# Mutating a minibinder against a DUF3006 protein

The target is a DUF3006 domain-containing protein from Paenibacillaceae.

Target sequence: MSHIVEGFEGDLCILESDGKLRNVPRSQVDPKVKPGDVVEWNGTKWVPNLRETEERSRHIRALMDEVWEDEE

Starting binder: NDFLAQFSPKAARIILNIERLAARARGIGMERGRIKELISELDKRLRREPGISPDEVERVKDVARRIFEFYLSLQ

The predicted pose of the binder on its target:
Amino acid sequence: MSHIVEGFEGDLCILESDGKLRNVPRSQVDPKVKPGDVVEWNGTKWVPNLRETEERSRHIRALMDEVWEDEE
Amino acid sequence: NDFLAQFSPKAARIILNIERLAARARGIGMERGRIKELISELDKRLRREPGISPDEVERVKDVARRIFEFYLSLQ
Repeated sequence: MSHIVEGFEGDLCILESDGKLRNVPRSQVDPKVKPGDVVEWNGTKWVPNLRETEERSRHIRALMDEVWEDEE
Repeated sequence: NDFLAQFSPKAARIILNIERLAARARGIGMERGRIKELISELDKRLRREPGISPDEVERVKDVARRIFEFYLSLQ
């Protein structure tokens, strides 16, 4: 089940999974993680899943291509 | 449509296409994190459009964010 970083608020990281939000300690999140990244728990920290993050980025660009192209 | 009259023709078209995308995507995995990514990509592309001022970019993004959030809330 994928967890997606919604954002950060103070000492909390807000994760979205299955349409639900949950808060986790920011100290348990890899410092390189940014909003929009796909993360997974490695037993100690939430770390980025680079493959899934890139696949999401490609999908985002494809959707935006439709927005620009769909006018004609 | 008086609401879209405040936007340049290209921006207005983009807003309409965003609404169609958001309406179609509500069953295919639209999440709050994806909304932020979509807005980030929209920002990049709008800033490259001639004839769209930085103020208009921000207004388009605000509208798009509200559209995405509206359709997300319907899921």

The structures and binding effects here, however plausible, are computed predictions and not measurements.

## I14P

The binder is modified through I14P, and its predicted affinity holds steady. I14, in the second helix, rests against the target's W68, which proline only grazes. The pose shifts, and the binder's N17 and I18 move from target V67 onto W68, perhaps making up the difference. The starting binder remains the working design.

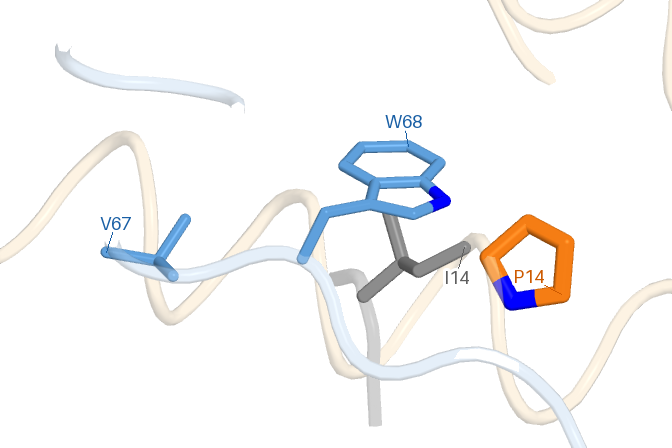
I14P near target V67 and W68, with the old side chain gray, the new one orange and target residues blue. Dashes in these pictures mark polar contacts in a single prediction; only those that persist from model to model count as bonds in the text.

## R20K+E37Q

My read on R20K+E37Q is probably no real difference in predicted affinity. In the second helix, lysine forms a salt bridge with target D70, which arginine hardly reached. In the third, glutamine trades E37's salt bridge with target R56 for a hydrogen bond, reaches the target's G36 backbone and stays against its I60. The effects may be small or may cancel; neither mutation is kept.

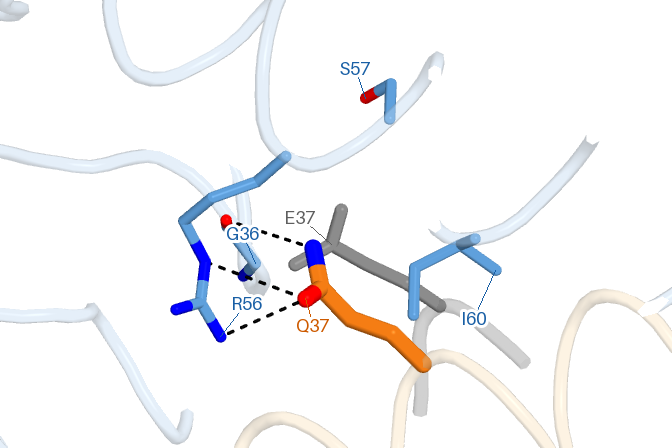
E37Q with target G36, R56, S57 and I60.

## G33D

The G33D mutant classes as affinity-neutral in the prediction. G33, early in the third helix, only brushes the target's E6, E16 and R56. Aspartate reaches target I4 but brings a negative charge close to E16, so repulsion may offset the added contact. Glycine stays.

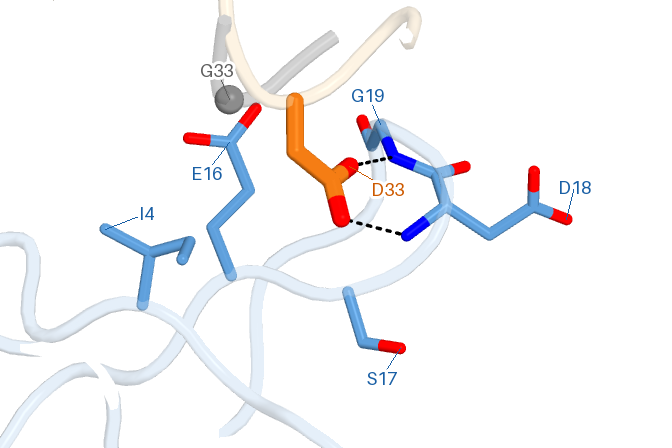
G33D, with the old binder laid onto the new pose, near target I4, E16 and D18.

## R34Q

When R34Q is applied, modelled binding persists unchanged. This third-helix arginine lies against target I60 and hydrogen-bonds to H59, but sits close to the like-charged R56. Glutamine keeps only the I60 contact, shedding a favorable interaction along with an unfavorable one. The mutation is not carried forward.

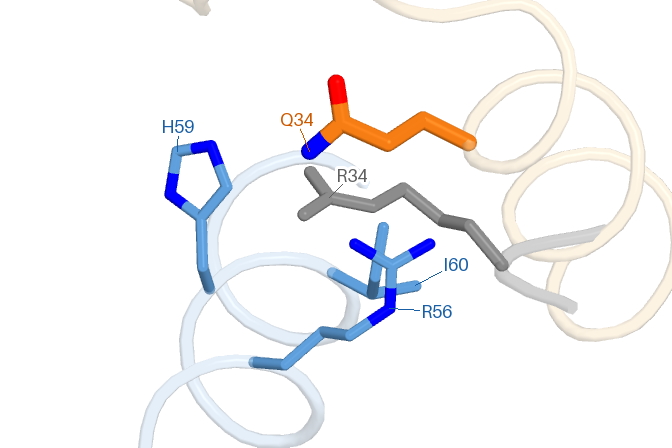
R34Q with target R56, H59 and I60.

## K10I

With K10I, the binder's computed affinity holds level. The second helix loses its salt bridge to target E71, and isoleucine finds no steady partner, while binder R13 and N17 gain hydrogen bonds to the target backbone. A salt bridge to a chain's loose end is often worth little, which may be the case here. Lysine stays.

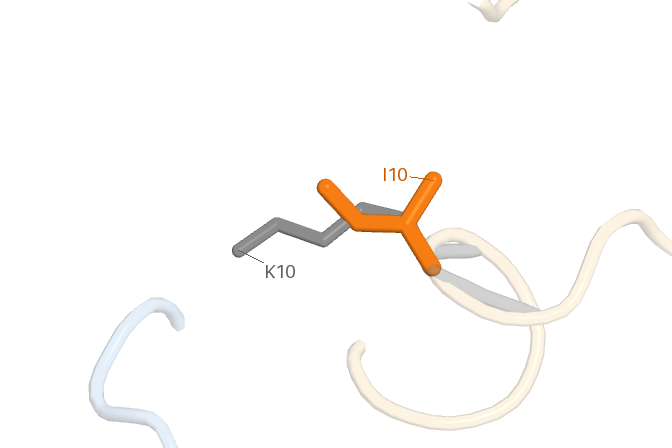
K10I, with the old binder laid onto the new pose and no target residue close enough to draw.

## E41Q

I read E41Q as a probable loss in predicted affinity. E41, in the third helix, lies across target I60 and M64; glutamine retains only M64. That is unlikely to be the whole explanation, since E41 also left I60 in the R34Q design at no apparent cost. I suspect the negative charge matters, with target R61 nearby, although no salt bridge is modelled. Glutamate stays.

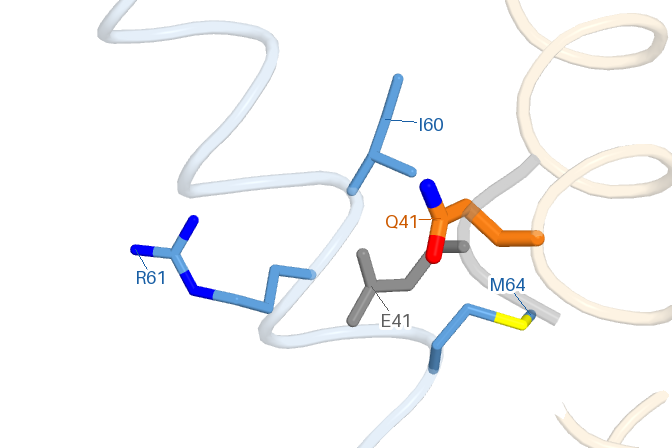
E41Q with target I60, R61 and M64.

## E41K

E41K falls in the strongly affinity-reducing class by prediction. Where glutamate lay against target I60 and M64, lysine leaves the complex without a reliable pose, so there are no new contacts to interpret. Reversing the charge does more harm than removing it, consistent with a preference for an acid near target R61. The working design is unchanged.

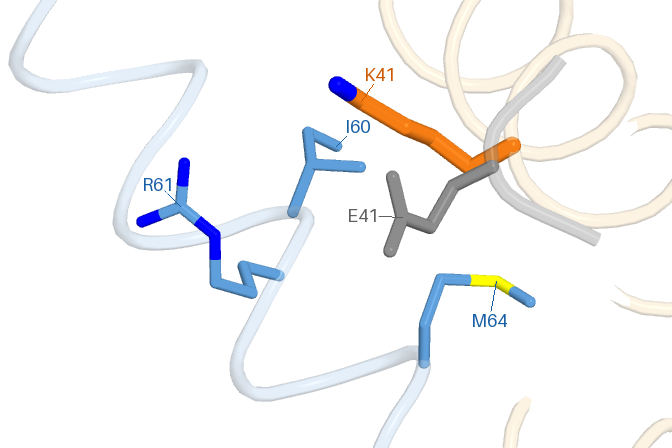
E41K with target I60, R61 and M64.

## E31D

Under E31D, binding is expected to stay much as it is. E31, in the loop before the third helix, touches the target's I4 and E16 and forms a salt bridge with its R56. The shorter aspartate keeps the bridge but loses the packing, and its charge sits close to E16. An acid here seems to meet both attraction and repulsion. The mutation is set aside.

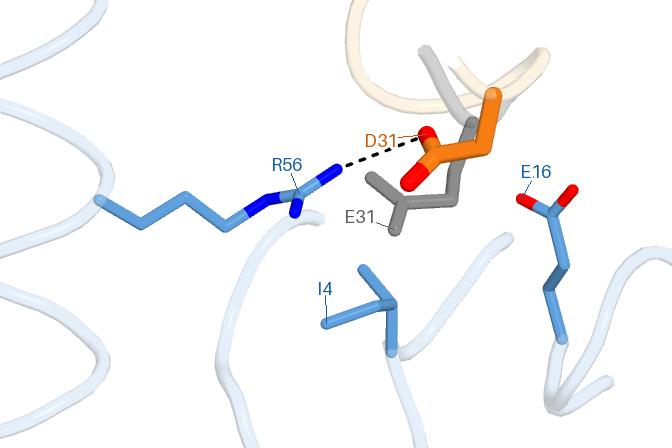
E31D with target I4, E16 and R56.

## I18K+L46I

The binder changes through I18K+L46I, and its predicted affinity falls sharply. I18, in the second helix, normally meets target V67, while L46, in the third, meets W68. With both mutated, no dependable pose emerges. A charge against a hydrophobic patch could be costly, as could a beta-branched side chain against the tryptophan, but this design cannot separate them. Both are dropped.

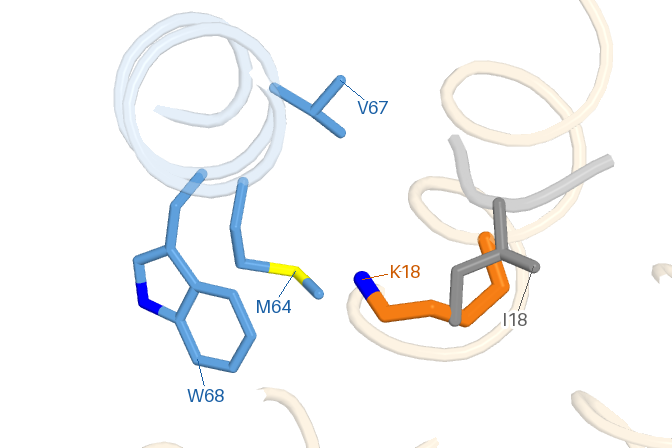
I18K with target M64, V67 and W68.

## R34A

My reading of R34A is little or no change in predicted affinity. Alanine gives up the hydrogen bond to target H59 and scarcely reaches R56 or I60, and binder E41 again slips off I60. Together with R34Q, this suggests that the arginine contributes little on balance. The starting binder is still the working design.

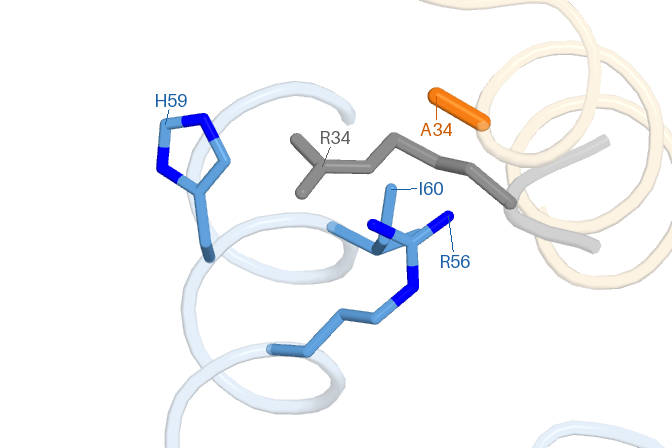
R34A with target R56, H59 and I60.

## G33T

The prediction classes G33T as affinity-enhancing. Where glycine made only glancing contact, threonine nestles against the target's strand residues I4, E6 and E16. It hydrogen-bonds to E16 and R56, and its backbone also bonds to E16. Threonine offers a methyl for packing and a hydroxyl for polar partners without aspartate's charge, which probably explains why it helps where G33D does not. This becomes the working design.

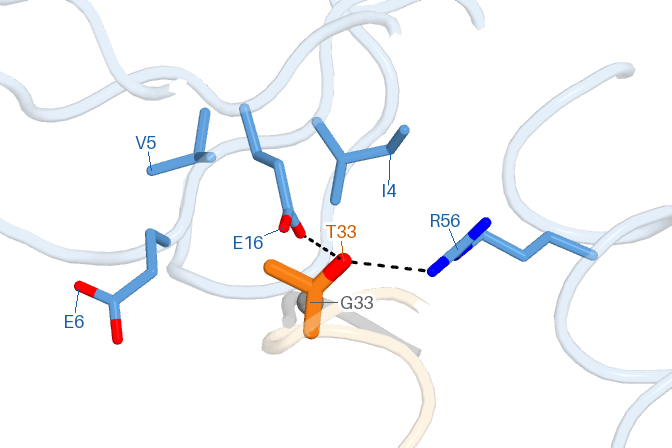
G33T with target I4, V5, E6, E16 and R56.

## E31S

When E31S is applied, modelled binding strengthens. In the working design, E31 bridges to target R56 but also sits near the negative charge of target E16. Serine gives up the bridge and hydrogen-bonds to E16 instead, and binder I28 gains contact with target H59. Relief of the repulsion, which aspartate did not provide, seems to outweigh the lost salt bridge. The working design now carries E31S+G33T.

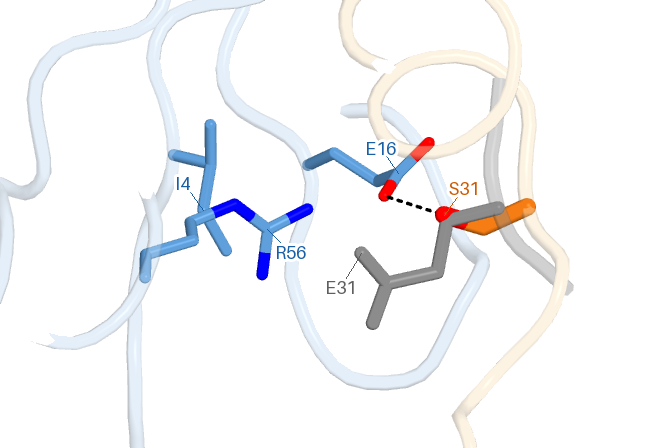
E31S with target I4, E16 and R56.

## I18P

Through I18P, the binder's computed affinity falls. Isoleucine's contact with target V67 disappears, and proline finds no lasting replacement. On the neighboring helix, binder L38 also loses target L63 and M64. Proline lacks a backbone NH and may distort the second helix, so the cost could reflect both altered shape and lost hydrophobic contact. Isoleucine stays.

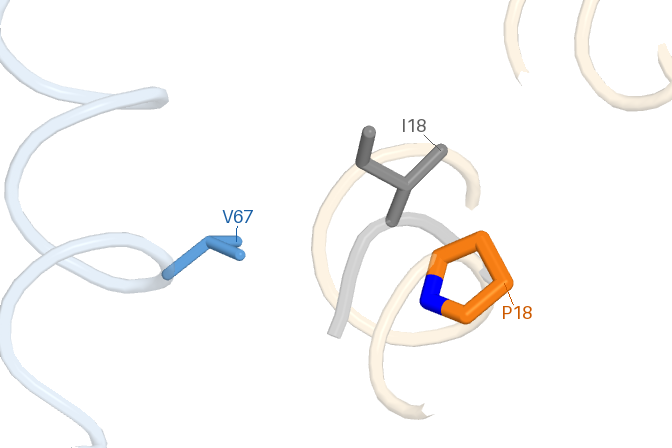
I18P with target V67.

## E37D

For E37D, my read is probably no real difference in modelled affinity. Aspartate keeps the salt bridge to target R56 and the contact with I60, though it no longer lies along the arginine. Binder T33 gains a backbone hydrogen bond to R56, while binder I28 leaves target H59. Side-chain length seems to matter little between these acids, and the mutation is not kept.

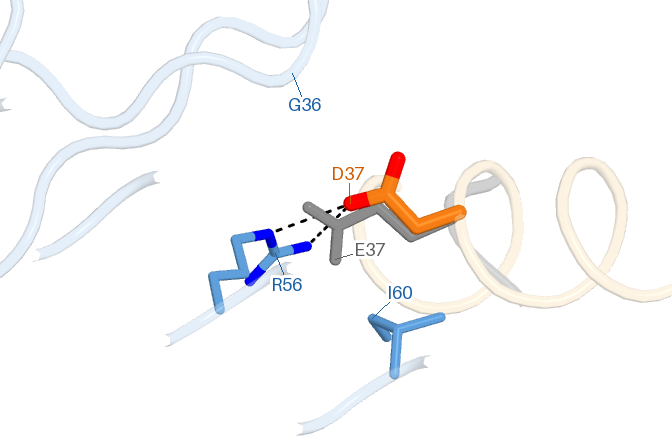
E37D with target G36, R56 and I60.

## R34Q+R45A

The R34Q+R45A mutant is predicted to be strongly affinity-reducing. No credible pose remains. R34 touched target I60, while R45, further along the third helix, lay against target M64, D65 and W68, formed a salt bridge with D65 and hydrogen-bonded to the R61 backbone. Alanine can do none of that polar work. Since R34Q alone was neutral in the starting binder, R45A is the likelier cause, although it is not tested alone. Neither is kept.

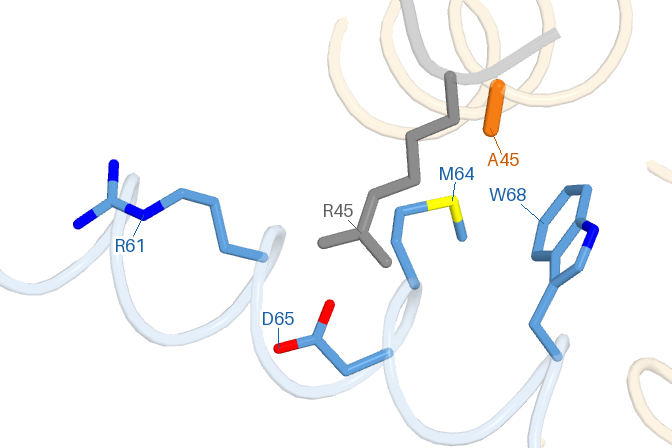
R45A with target R61, M64, D65 and W68.

## E37S+S40A

With E37S+S40A applied, binding is expected to strengthen. S37 replaces the salt bridge to target R56 with a hydrogen bond and still touches I60, and binder T33 gains a backbone hydrogen bond to R56. That bond also appeared with the neutral E37D, so it is not a sufficient explanation. Binder position 40 has no steady target contact as serine or alanine, though alanine may stabilize the third helix. The credit cannot be divided, and both join the working design.

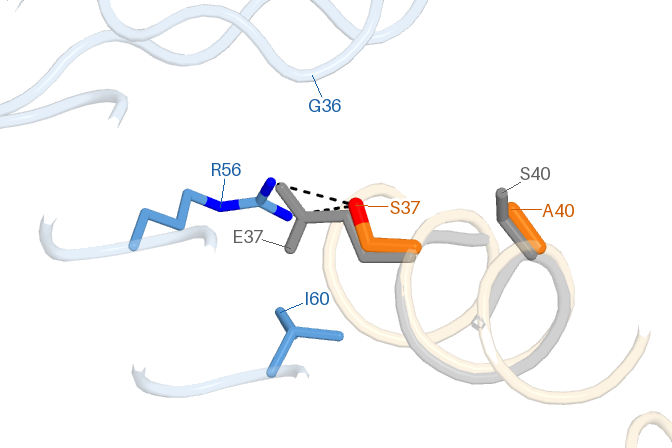
E37S+S40A with target G36, R56 and I60.

## L21I+E41F

I read L21I+E41F as a probable large loss in predicted affinity. Binder L21, in the second helix, sits against target L63 and V67; isoleucine leaves both for E66. F41 touches target R61 and M64, but binder R45 loses its packing against M64 and its hydrogen bonds to the R61 and M64 backbone. The ring may displace R45, and it again removes the charge at position 41. Either mutation could be responsible, and both are dropped.

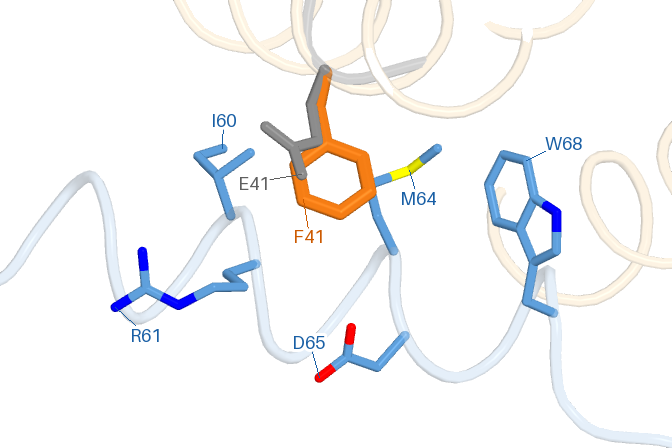
E41F with target I60, R61, M64, D65 and W68.

## What the target wants from a binder

The best design carries E31S+G33T+E37S+S40A. It has a confidently modelled interface and is predicted to bind far better than the starting binder.

Final binder: NDFLAQFSPKAARIILNIERLAARARGIGMSRTRIKSLIAELDKRLRREPGISPDEVERVKDVARRIFEFYLSLQ

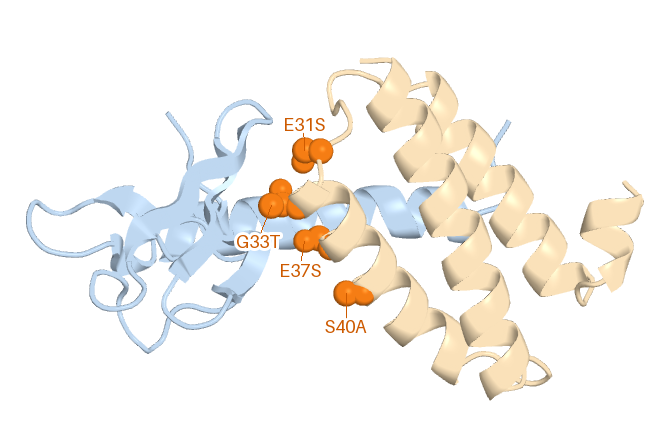
The whole final complex, with the target pale blue, the binder pale orange and side chains that differ from the start as orange spheres.

The predictions favor hydrophobic cover for the target's helical stripe of I60, L63, M64, V67 and W68. The binder supplies it with I14, I18 and L21 from its second helix and L38, L42 and L46 from its third. Along the edges, binder N17 hydrogen-bonds to the target's V67 backbone, R24 pairs with target E66, and E49 hydrogen-bonds to target W68. The long, basic R45 appears to anchor the binder at target D65 and the adjacent backbone, and glutamate is preferred over every alternative tried at binder position 41.

Around the target's I4, E6, E16 and R56, the predictions favor small, uncharged hydroxyl side chains: serine at binder position 31, threonine at 33 and, with alanine at 40, serine at 37. In the final model, binder R32 and K36 also form salt bridges with target E6. Binder positions 10 and 34 tolerate the substitutions tried there alone, and even proline is tolerated at 14, with a shifted pose.

The predictions argue against proline at binder position 18 and against removing or reversing the charge at 41, and an acid facing target E16 appears to forgo a gain. I18K, L46I, L21I and R45A also warrant caution, though each appears only in a double mutant.